Tuning a minibinder against a DUF7344 domain

The starting design is a 71-residue helical minibinder that lays its second and third helices against a DUF7344 domain-containing protein from unclassified Halobacteriales. Every structure and binding outcome here is a computed prediction, with no laboratory measurement behind it.

Target: MSAKSSTDNATQPAETIRIPKDDAFHILQTKRRRAVIRYILARDDRDKFRMRDMVEEIAAWEYDTTIAELTSQERQRVYIALYQNHLPKLDEHDIVEYNRARGFVRPLPPIALFAPYVEEGLDVGVDLTHDSEAGQDSSRVESLFGRLFG

Starting design: SPFEKLSTEQLEEIAEGLLEIRKIHKEKYGPNEELDAVIYEILFILIYRAEDTGDEEAMAKYLGYYEKLQQ

The predicted pose of the binder on its target:
């Protein structure tokens, strides 16, 4: 388990969930990492995920195909990237708990902060869906991002 | 898959042998997609067996096989 930030002194009556802005940007810049977060957030009926199941759905999305049509090479490419890079990165920032040896992923509370930024239609970590006041959209988005990631 | 009936030791021997053949074949004749597909199928089984048992040492070996497939 390991490089999790656990410097919280549990003396607080309420939890403060924060991630530094540079870390949030880094996490959000990769399509595949966004797809992982999106996969987990879409499935609120469980709190533990098998990595191999995530690989199937993410690979089908990435290669624009069905799970039945995926090749072993396509599966392995996504598996290795998640195993070596993306899941360890999310674990390092306390977004998930990743049991690497056994291939299980458990979401942690900070993952919820990413929900506005991981929709499939978005290219960047900016919330493009909002109520309609055109003149303030950029300022609201910047303000929201600053509050969620600081 | 006929490979799923084989022991992990047998699959490792086959994968290592096929990786060696692949290296020689690619140098002389270029890549062979059917050979690669067979190796990926074996690797897929090996990786999932290592995951099922939590065998990180085996997993590291199989990541090494995967790296050879990228060359």
């Amino acid at each position: 388990m390991s490089a999790k930030s656990s410097t919280d002194n549990a003396t607080q009556p309420a939890e403060t969930i924060r991630i530094p802005k540079d870390d949030a940007f880094h996490i959000l810049q990769t399509k595949r990492r966004r797809a992982v977060i999106r996969y987990i957030l879409a499935r609120d009926d469980r709190d533990k995920f098998r990595m191999r199941d995530m690989v199937e759905e993410i690979a089908a999305w990435e290669y624009d195909t069905t799970i039945a049509e995926l090749t072993s090479q396509e599966r392995q490419r996504v598996y290795i990237a998640l195993y070596q890079n993306h899941l360890p990165k999310l674990d390092e920032h306390d977004i998930v708990e990743y049991n690497r040896a056994r291939g299980f992923v458990r979401p942690l509370p900070p993952i919820a902060l990413f929900a506005p930024y991981v929709e499939e239609g978005l290219d960047v970590g900016v919330d493009l869906t909002h109520d309609s006041e055109a003149g303030q959209d950029s300022s609201r988005v910047e303000s929201l991002f600053g509050r969620l990631f600081g | 898959s006929p490979f799923e009936k084989l022991s992990t030791e047998q699959l490792e021997e086959i994968a290592e042998g096929l990786l060696e053949i692949r290296k020689i074949h690619k140098e002389k004749y270029g890549p062979n997609e059917e050979l690669d597909a067979v190796i990926y199928e074996i690797l897929f089984i090996l990786i999932y067996r290592a995951e099922d048992t939590g065998d990180e040492e085996a997993m590291a070996k199989y990541l090494g096989y995967y790296e050879k497939l990228q060359q």

Binder helix 2 runs along the target's helical stretch from Ser72 to Tyr79 and ends in acidic residues facing target Arg52. Helix 3 covers target Ile80, Tyr83 and Gln84 and touches a loop at Ala101. Each mutant is compared with the parent, the best design up to that point.

1. Glu51→Gln changes a helix 2 residue that forms a salt bridge with target Arg52, hydrogen-bonds to Tyr79 and rests on Gly103. The predicted effect is negative. Glutamine keeps the Tyr79 bond and gains contacts with the target's loop, but these apparently cannot replace the lost charge pair.

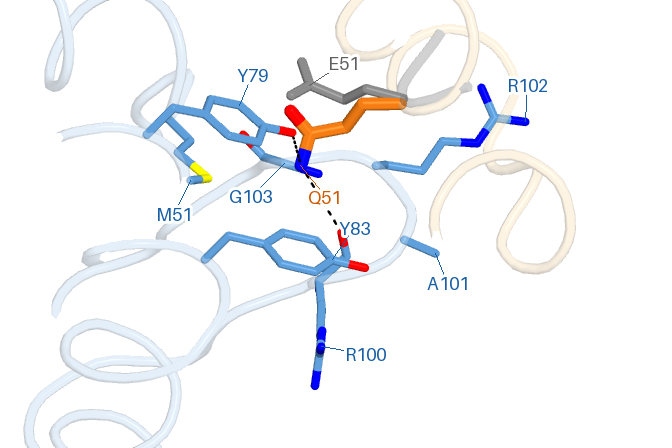
Glu51→Gln near target Tyr79 and Arg100 to Gly103, with the old side chain gray, the new one orange and target residues blue. Only one of the repeated predictions is pictured each time, with dashes for its possible hydrogen bonds; the description keeps to bonds found in a majority of the models.

2. Glu56→Asp shortens a helix 3 side chain that lies against target Ala101. This is predicted to diminish binding sharply. The mutant cannot be placed with confidence, so it is only an inference that aspartate is too short for the loop.

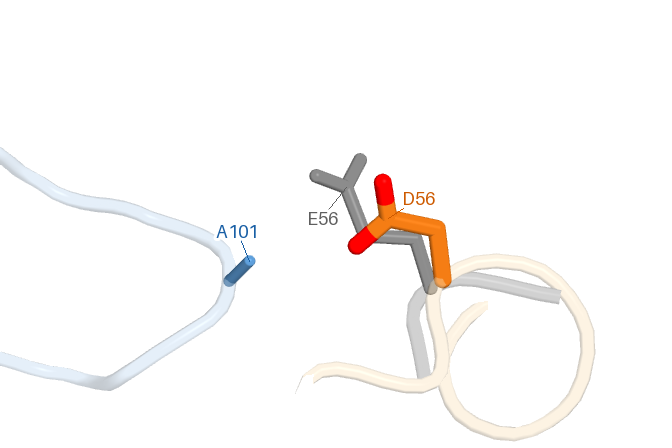
Glu56→Asp laid onto the parent's pose, beside target Ala101.

3. Tyr40→Phe removes the hydroxyl from a helix 2 ring that sits on target Ser72, Gln73 and Gln76. The predicted effect is negative. No reliable pose emerges, and the parent shows no hydrogen bond here whose loss would explain the result.

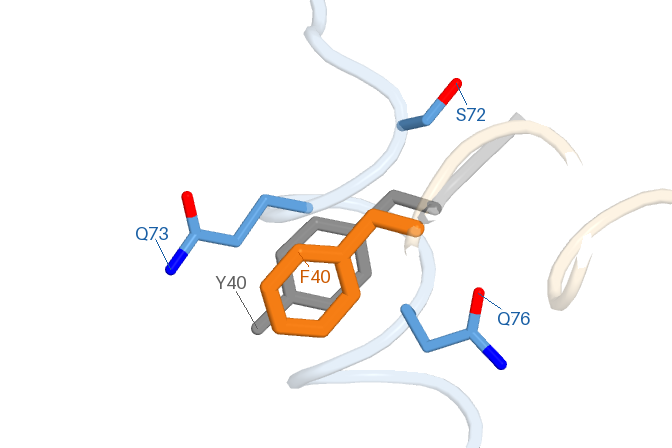
Tyr40→Phe beside target Ser72, Gln73 and Gln76.

4. Tyr48→Leu/Leu63→Ile alters both helices: Tyr48 leans on target Arg52 and Tyr79, and Leu63 on Ile80, Tyr83 and Gln84. The pair is predicted to boost binding and becomes the parent. Leu48 keeps Arg52 but leaves Tyr79, while Ile63 retains its predecessor's partners. Binder Phe44 now reaches Tyr79, Ile47 meets Gln76, and Tyr40 hydrogen-bonds to Gln73. Helix 2 may be settling more closely, though neither substitution can be credited alone.

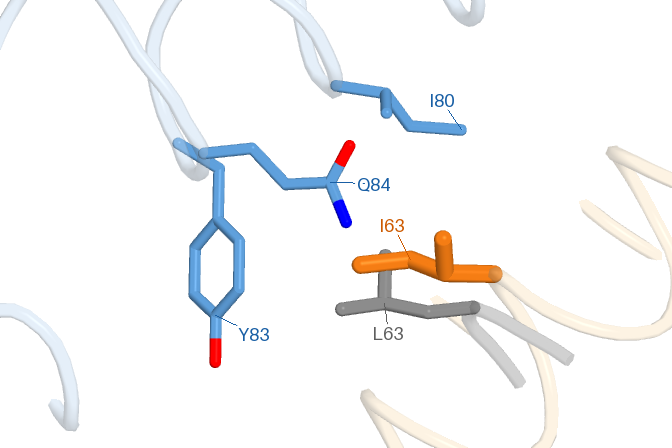
Leu63→Ile among target Ile80, Tyr83 and Gln84.

5. Glu56→Asp is made in the new parent, where the glutamate still touches target Ala101. It is predicted to diminish binding. Aspartate only grazes target Tyr83 and Ala101, binder Asp52 loses its backbone hydrogen bond with Arg102, and binder Leu43 slips off Gln76. The shorter side chain probably holds the loop less well.

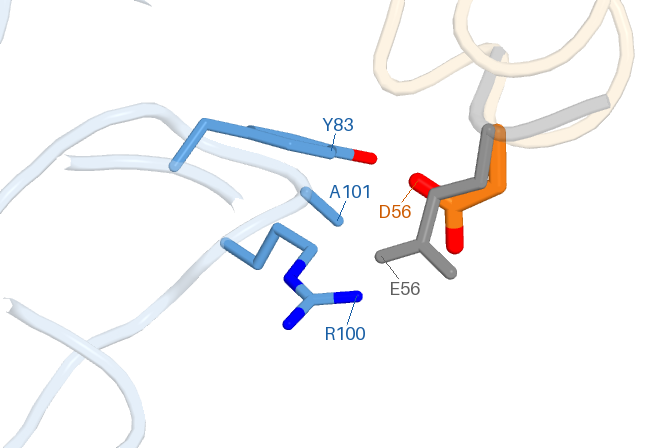
Glu56→Asp near target Tyr83, Arg100 and Ala101.

6. Asp52→Ser replaces a helix 2 residue that makes a salt bridge with target Arg52 and a backbone hydrogen bond with Arg102. The predicted effect is strongly negative, and the binder's position becomes uncertain. Serine is neutral, so the likely cost is the charge pairing with Arg52.

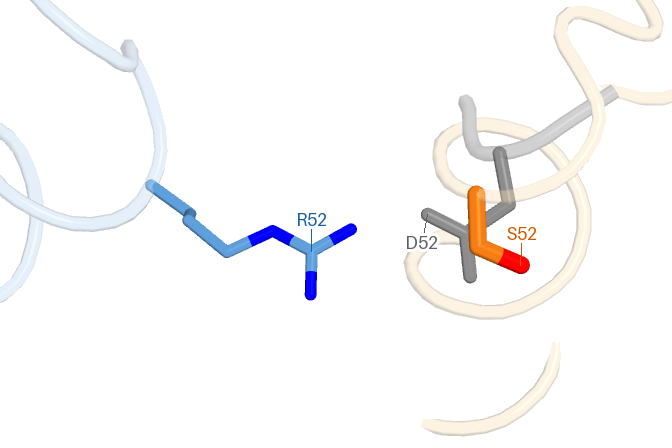
Asp52→Ser beside target Arg52.

7. Ile47→Met acts in the middle of helix 2, where isoleucine contacts target Gln76 and Tyr79. It is predicted to boost binding greatly and is carried forward. Methionine keeps both partners and extends to target Ile80, although binder Leu43 loses its packing on Gln76. A longer, flexible, unbranched side chain seems to fill this largely hydrophobic space better.

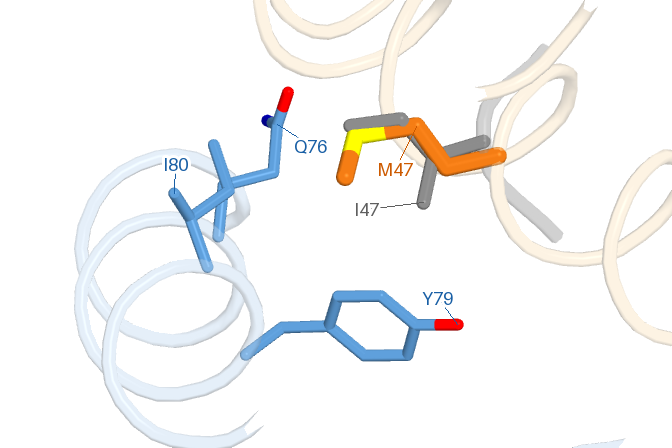
Ile47→Met among target Gln76, Tyr79 and Ile80.

8. Leu43→Ala trims a helix 2 residue that now only brushes target Gln76. The predicted effect is negative. Alanine's contact is also marginal, and binder Glu56 even gains a hydrogen bond to the backbone of target Ala101. The contacts do not explain the decline.

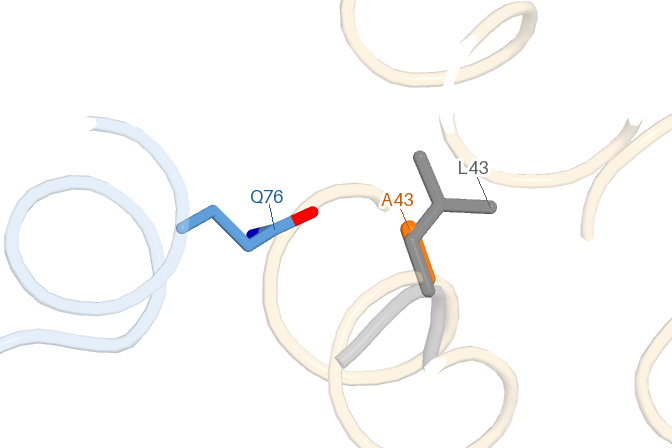
Leu43→Ala beside target Gln76.

9. Ala15→Ile enlarges a helix 1 residue with no lasting contact with the target. This is predicted to diminish binding. Isoleucine also stays clear of the target, yet helix 2 rearranges its contacts: Tyr40 loses its hydrogen bonds to target Gln73 and Gln76, Glu51 stops packing on Tyr79, and new contacts form around Gln76. The added bulk may act indirectly, through the binder's own fold.

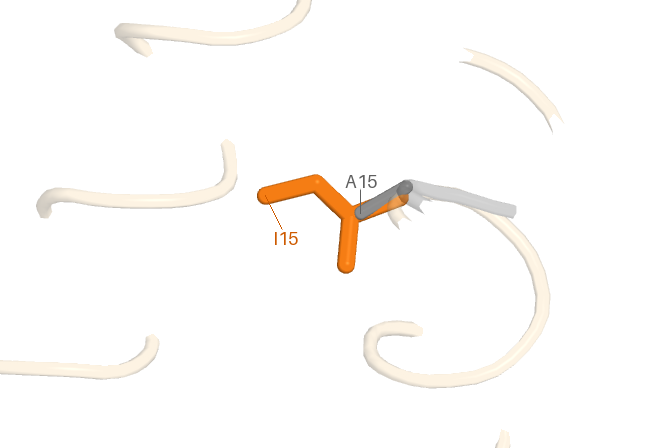
Ala15→Ile, with no target residue close enough to be drawn.

10. Tyr66→Phe takes the hydroxyl off a helix 3 ring that lies on target Gln76 and Ile80. The effect on predicted binding is large and negative, leaving no trustworthy pose. The hydroxyl may suit this partly polar patch, but no hydrogen bond to the target is seen that would confirm it.

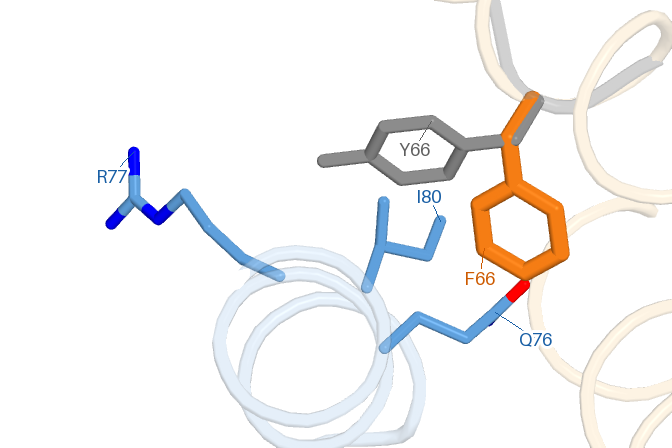
Tyr66→Phe laid onto the parent's pose, near target Gln76, Arg77 and Ile80.

11. Tyr40→Leu/Ile63→Phe removes one ring and adds another. Tyr40 sits on target Ser72 and Gln73, with a hydrogen bond to Gln73 and a backbone one with Gln76; Ile63 nestles against Ile80, Tyr83 and Gln84. Together they are predicted to diminish binding severely, and the complex cannot be modelled reliably. Leucine may cover too little, phenylalanine may crowd its site, or both.

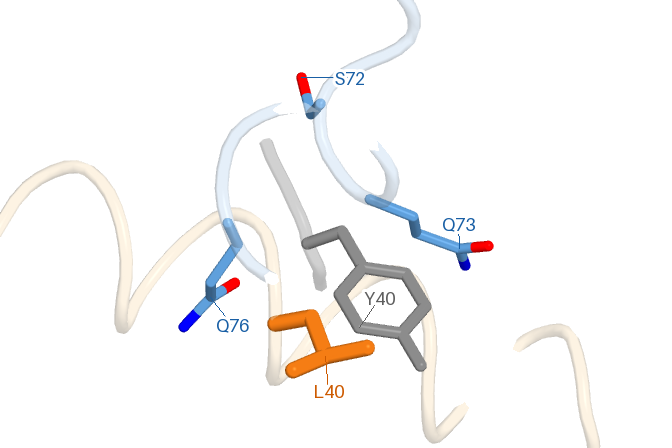
Tyr40→Leu beside target Ser72, Gln73 and Gln76.

12. Glu51→Asp shortens the side chain that pairs with target Arg52, hydrogen-bonds to Tyr79 and touches Gly103. The predicted effect is strongly negative, with no dependable placement of the binder. Glutamine kept the length and aspartate keeps the charge, so the position appears to need both.

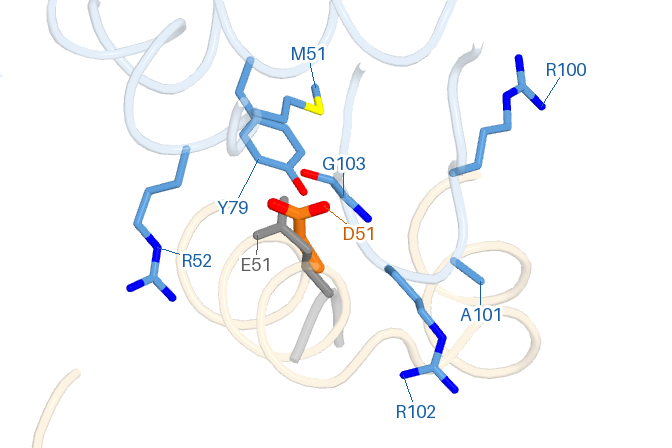
Glu51→Asp near target Arg52, Tyr79 and Arg100 to Gly103.

13. Tyr40→Arg puts a long, positive side chain in place of the ring that meets target Ser72, Gln73 and Gln76. It is predicted to diminish binding markedly. The pose is unresolved, but arginine may be a poor substitute for a flat ring, and its charge may be unwelcome on an arginine-rich surface.

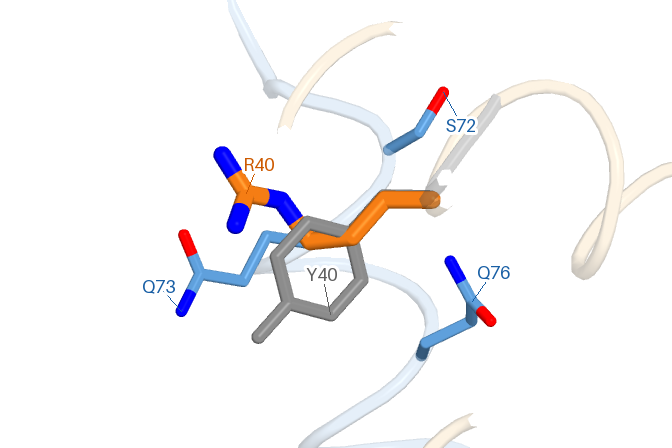
Tyr40→Arg laid onto the parent's pose, near target Ser72, Gln73 and Gln76.

14. Glu56→Asp/Tyr66→Trp changes both ends of helix 3. In this parent Glu56 forms a salt bridge with target Arg100 besides touching Ala101, while Tyr66 covers Gln76 and Ile80. The predicted effect is strongly negative. Asp56 loses the salt bridge, whereas Trp66 keeps tyrosine's partners. Binder Ile63 leaves target Ile80, and binder Leu48 loses a backbone hydrogen bond with Arg52. Aspartate was unfavorable alone in earlier parents, so tryptophan's share is unclear.

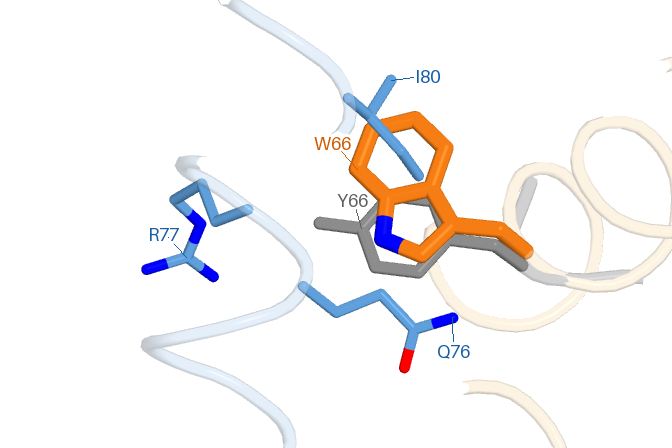
Tyr66→Trp near target Gln76, Arg77 and Ile80.

15. Leu43→Asn introduces an amide where leucine skims target Gln76. The predicted effect is positive, and this mutant becomes the parent. Asparagine hydrogen-bonds to Gln76, and binder Tyr66 gains contact with target Arg77. An amide probably complements glutamine in a way that neither leucine nor alanine can.

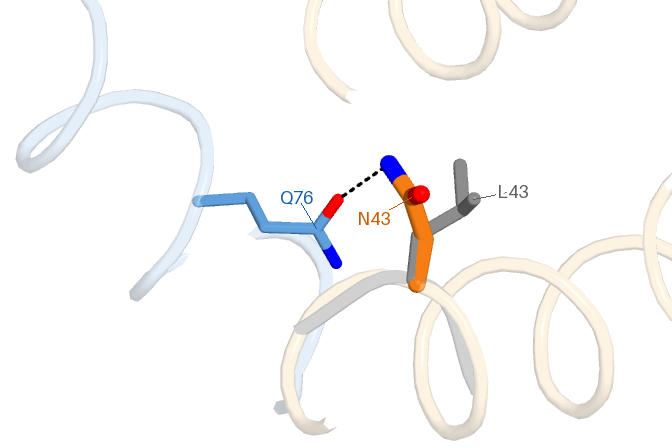
Leu43→Asn beside target Gln76.

16. Met59→Gly deletes a helix 3 side chain that rests on target Tyr79 and Tyr83. This is predicted to diminish binding substantially. Glycine makes no stable contact, the binder shifts, and its Glu56 loses the salt bridge with target Arg100. Methionine probably braces the helix against the two rings, and glycine may also loosen the helix itself.

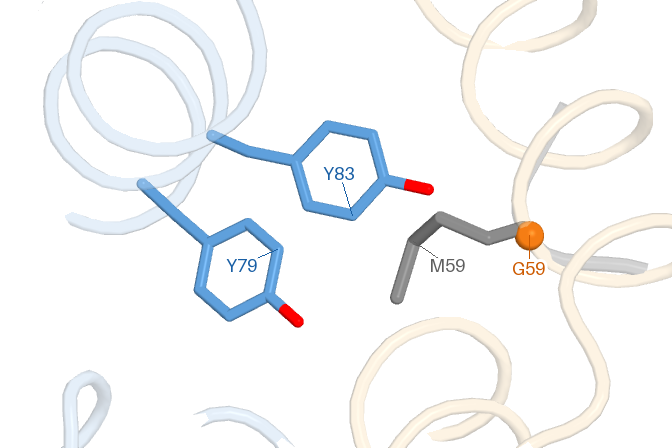
Met59→Gly beside target Tyr79 and Tyr83.

17. Tyr40→Phe returns in a parent whose tyrosine lies on target Ser72 and Gln73 and hydrogen-bonds to Gln73 and, through backbone, Gln76. The predicted effect is neutral, and the parent stays. Phenylalanine loses only the Gln73 hydrogen bond. Since the same substitution was unfavorable in mutant 3, the improved interface may now be able to spare the hydroxyl.

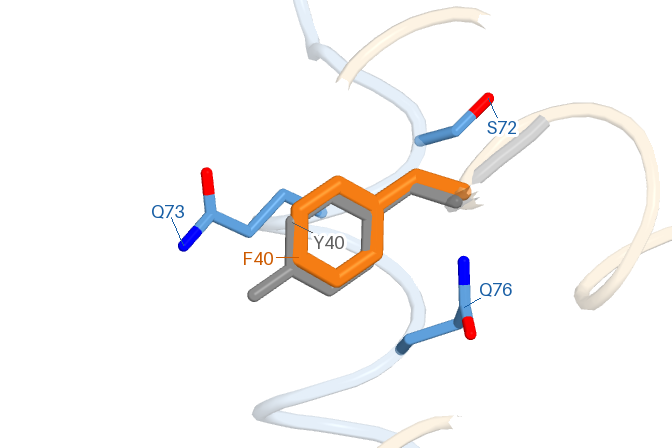
Tyr40→Phe near target Ser72, Gln73 and Gln76.

The best design is mutant 15, carrying Leu43→Asn/Ile47→Met/Tyr48→Leu/Leu63→Ile. It is predicted to bind far better than the starting design, and its interface is modelled with confidence.

Final design: SPFEKLSTEQLEEIAEGLLEIRKIHKEKYGPNEELDAVIYEINFILMLRAEDTGDEEAMAKYIGYYEKLQQ

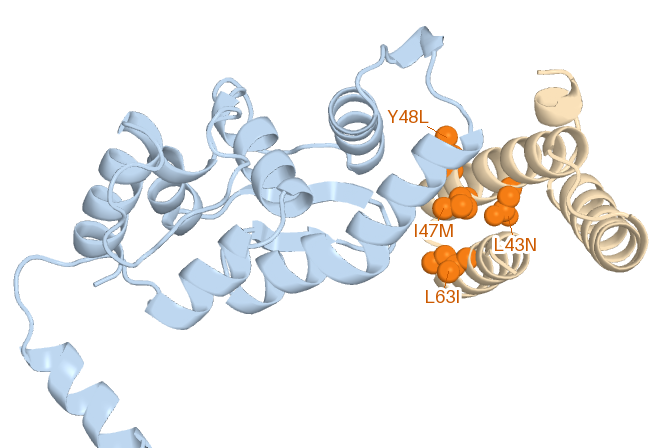
The whole final complex, with the target pale blue, the binder pale orange and side chains that differ from the start as orange spheres.

The predictions favor a hydrophobic center over target Tyr79, Ile80 and Tyr83, supplied by binder Phe44, Met47, Met59 and Ile63. Methionine's reach pays off at position 47, while Leu48 and Ile63 are supported only as a pair. Around the target's glutamines, they favor an aromatic ring at binder position 40, preferably tyrosine, a hydrogen-bonding amide at 43 and tyrosine at 66. Facing target Arg52 and Arg100, they favor acids at binder positions 51, 52 and 56, with glutamate's full length at 51 and 56.

The changes they disfavor are neutralizing Glu51 or Asp52, shortening either glutamate, stripping the side chain from 43 or 59, removing the hydroxyl at 66, placing arginine at 40, and adding bulk at 15, even though it lies away from the target.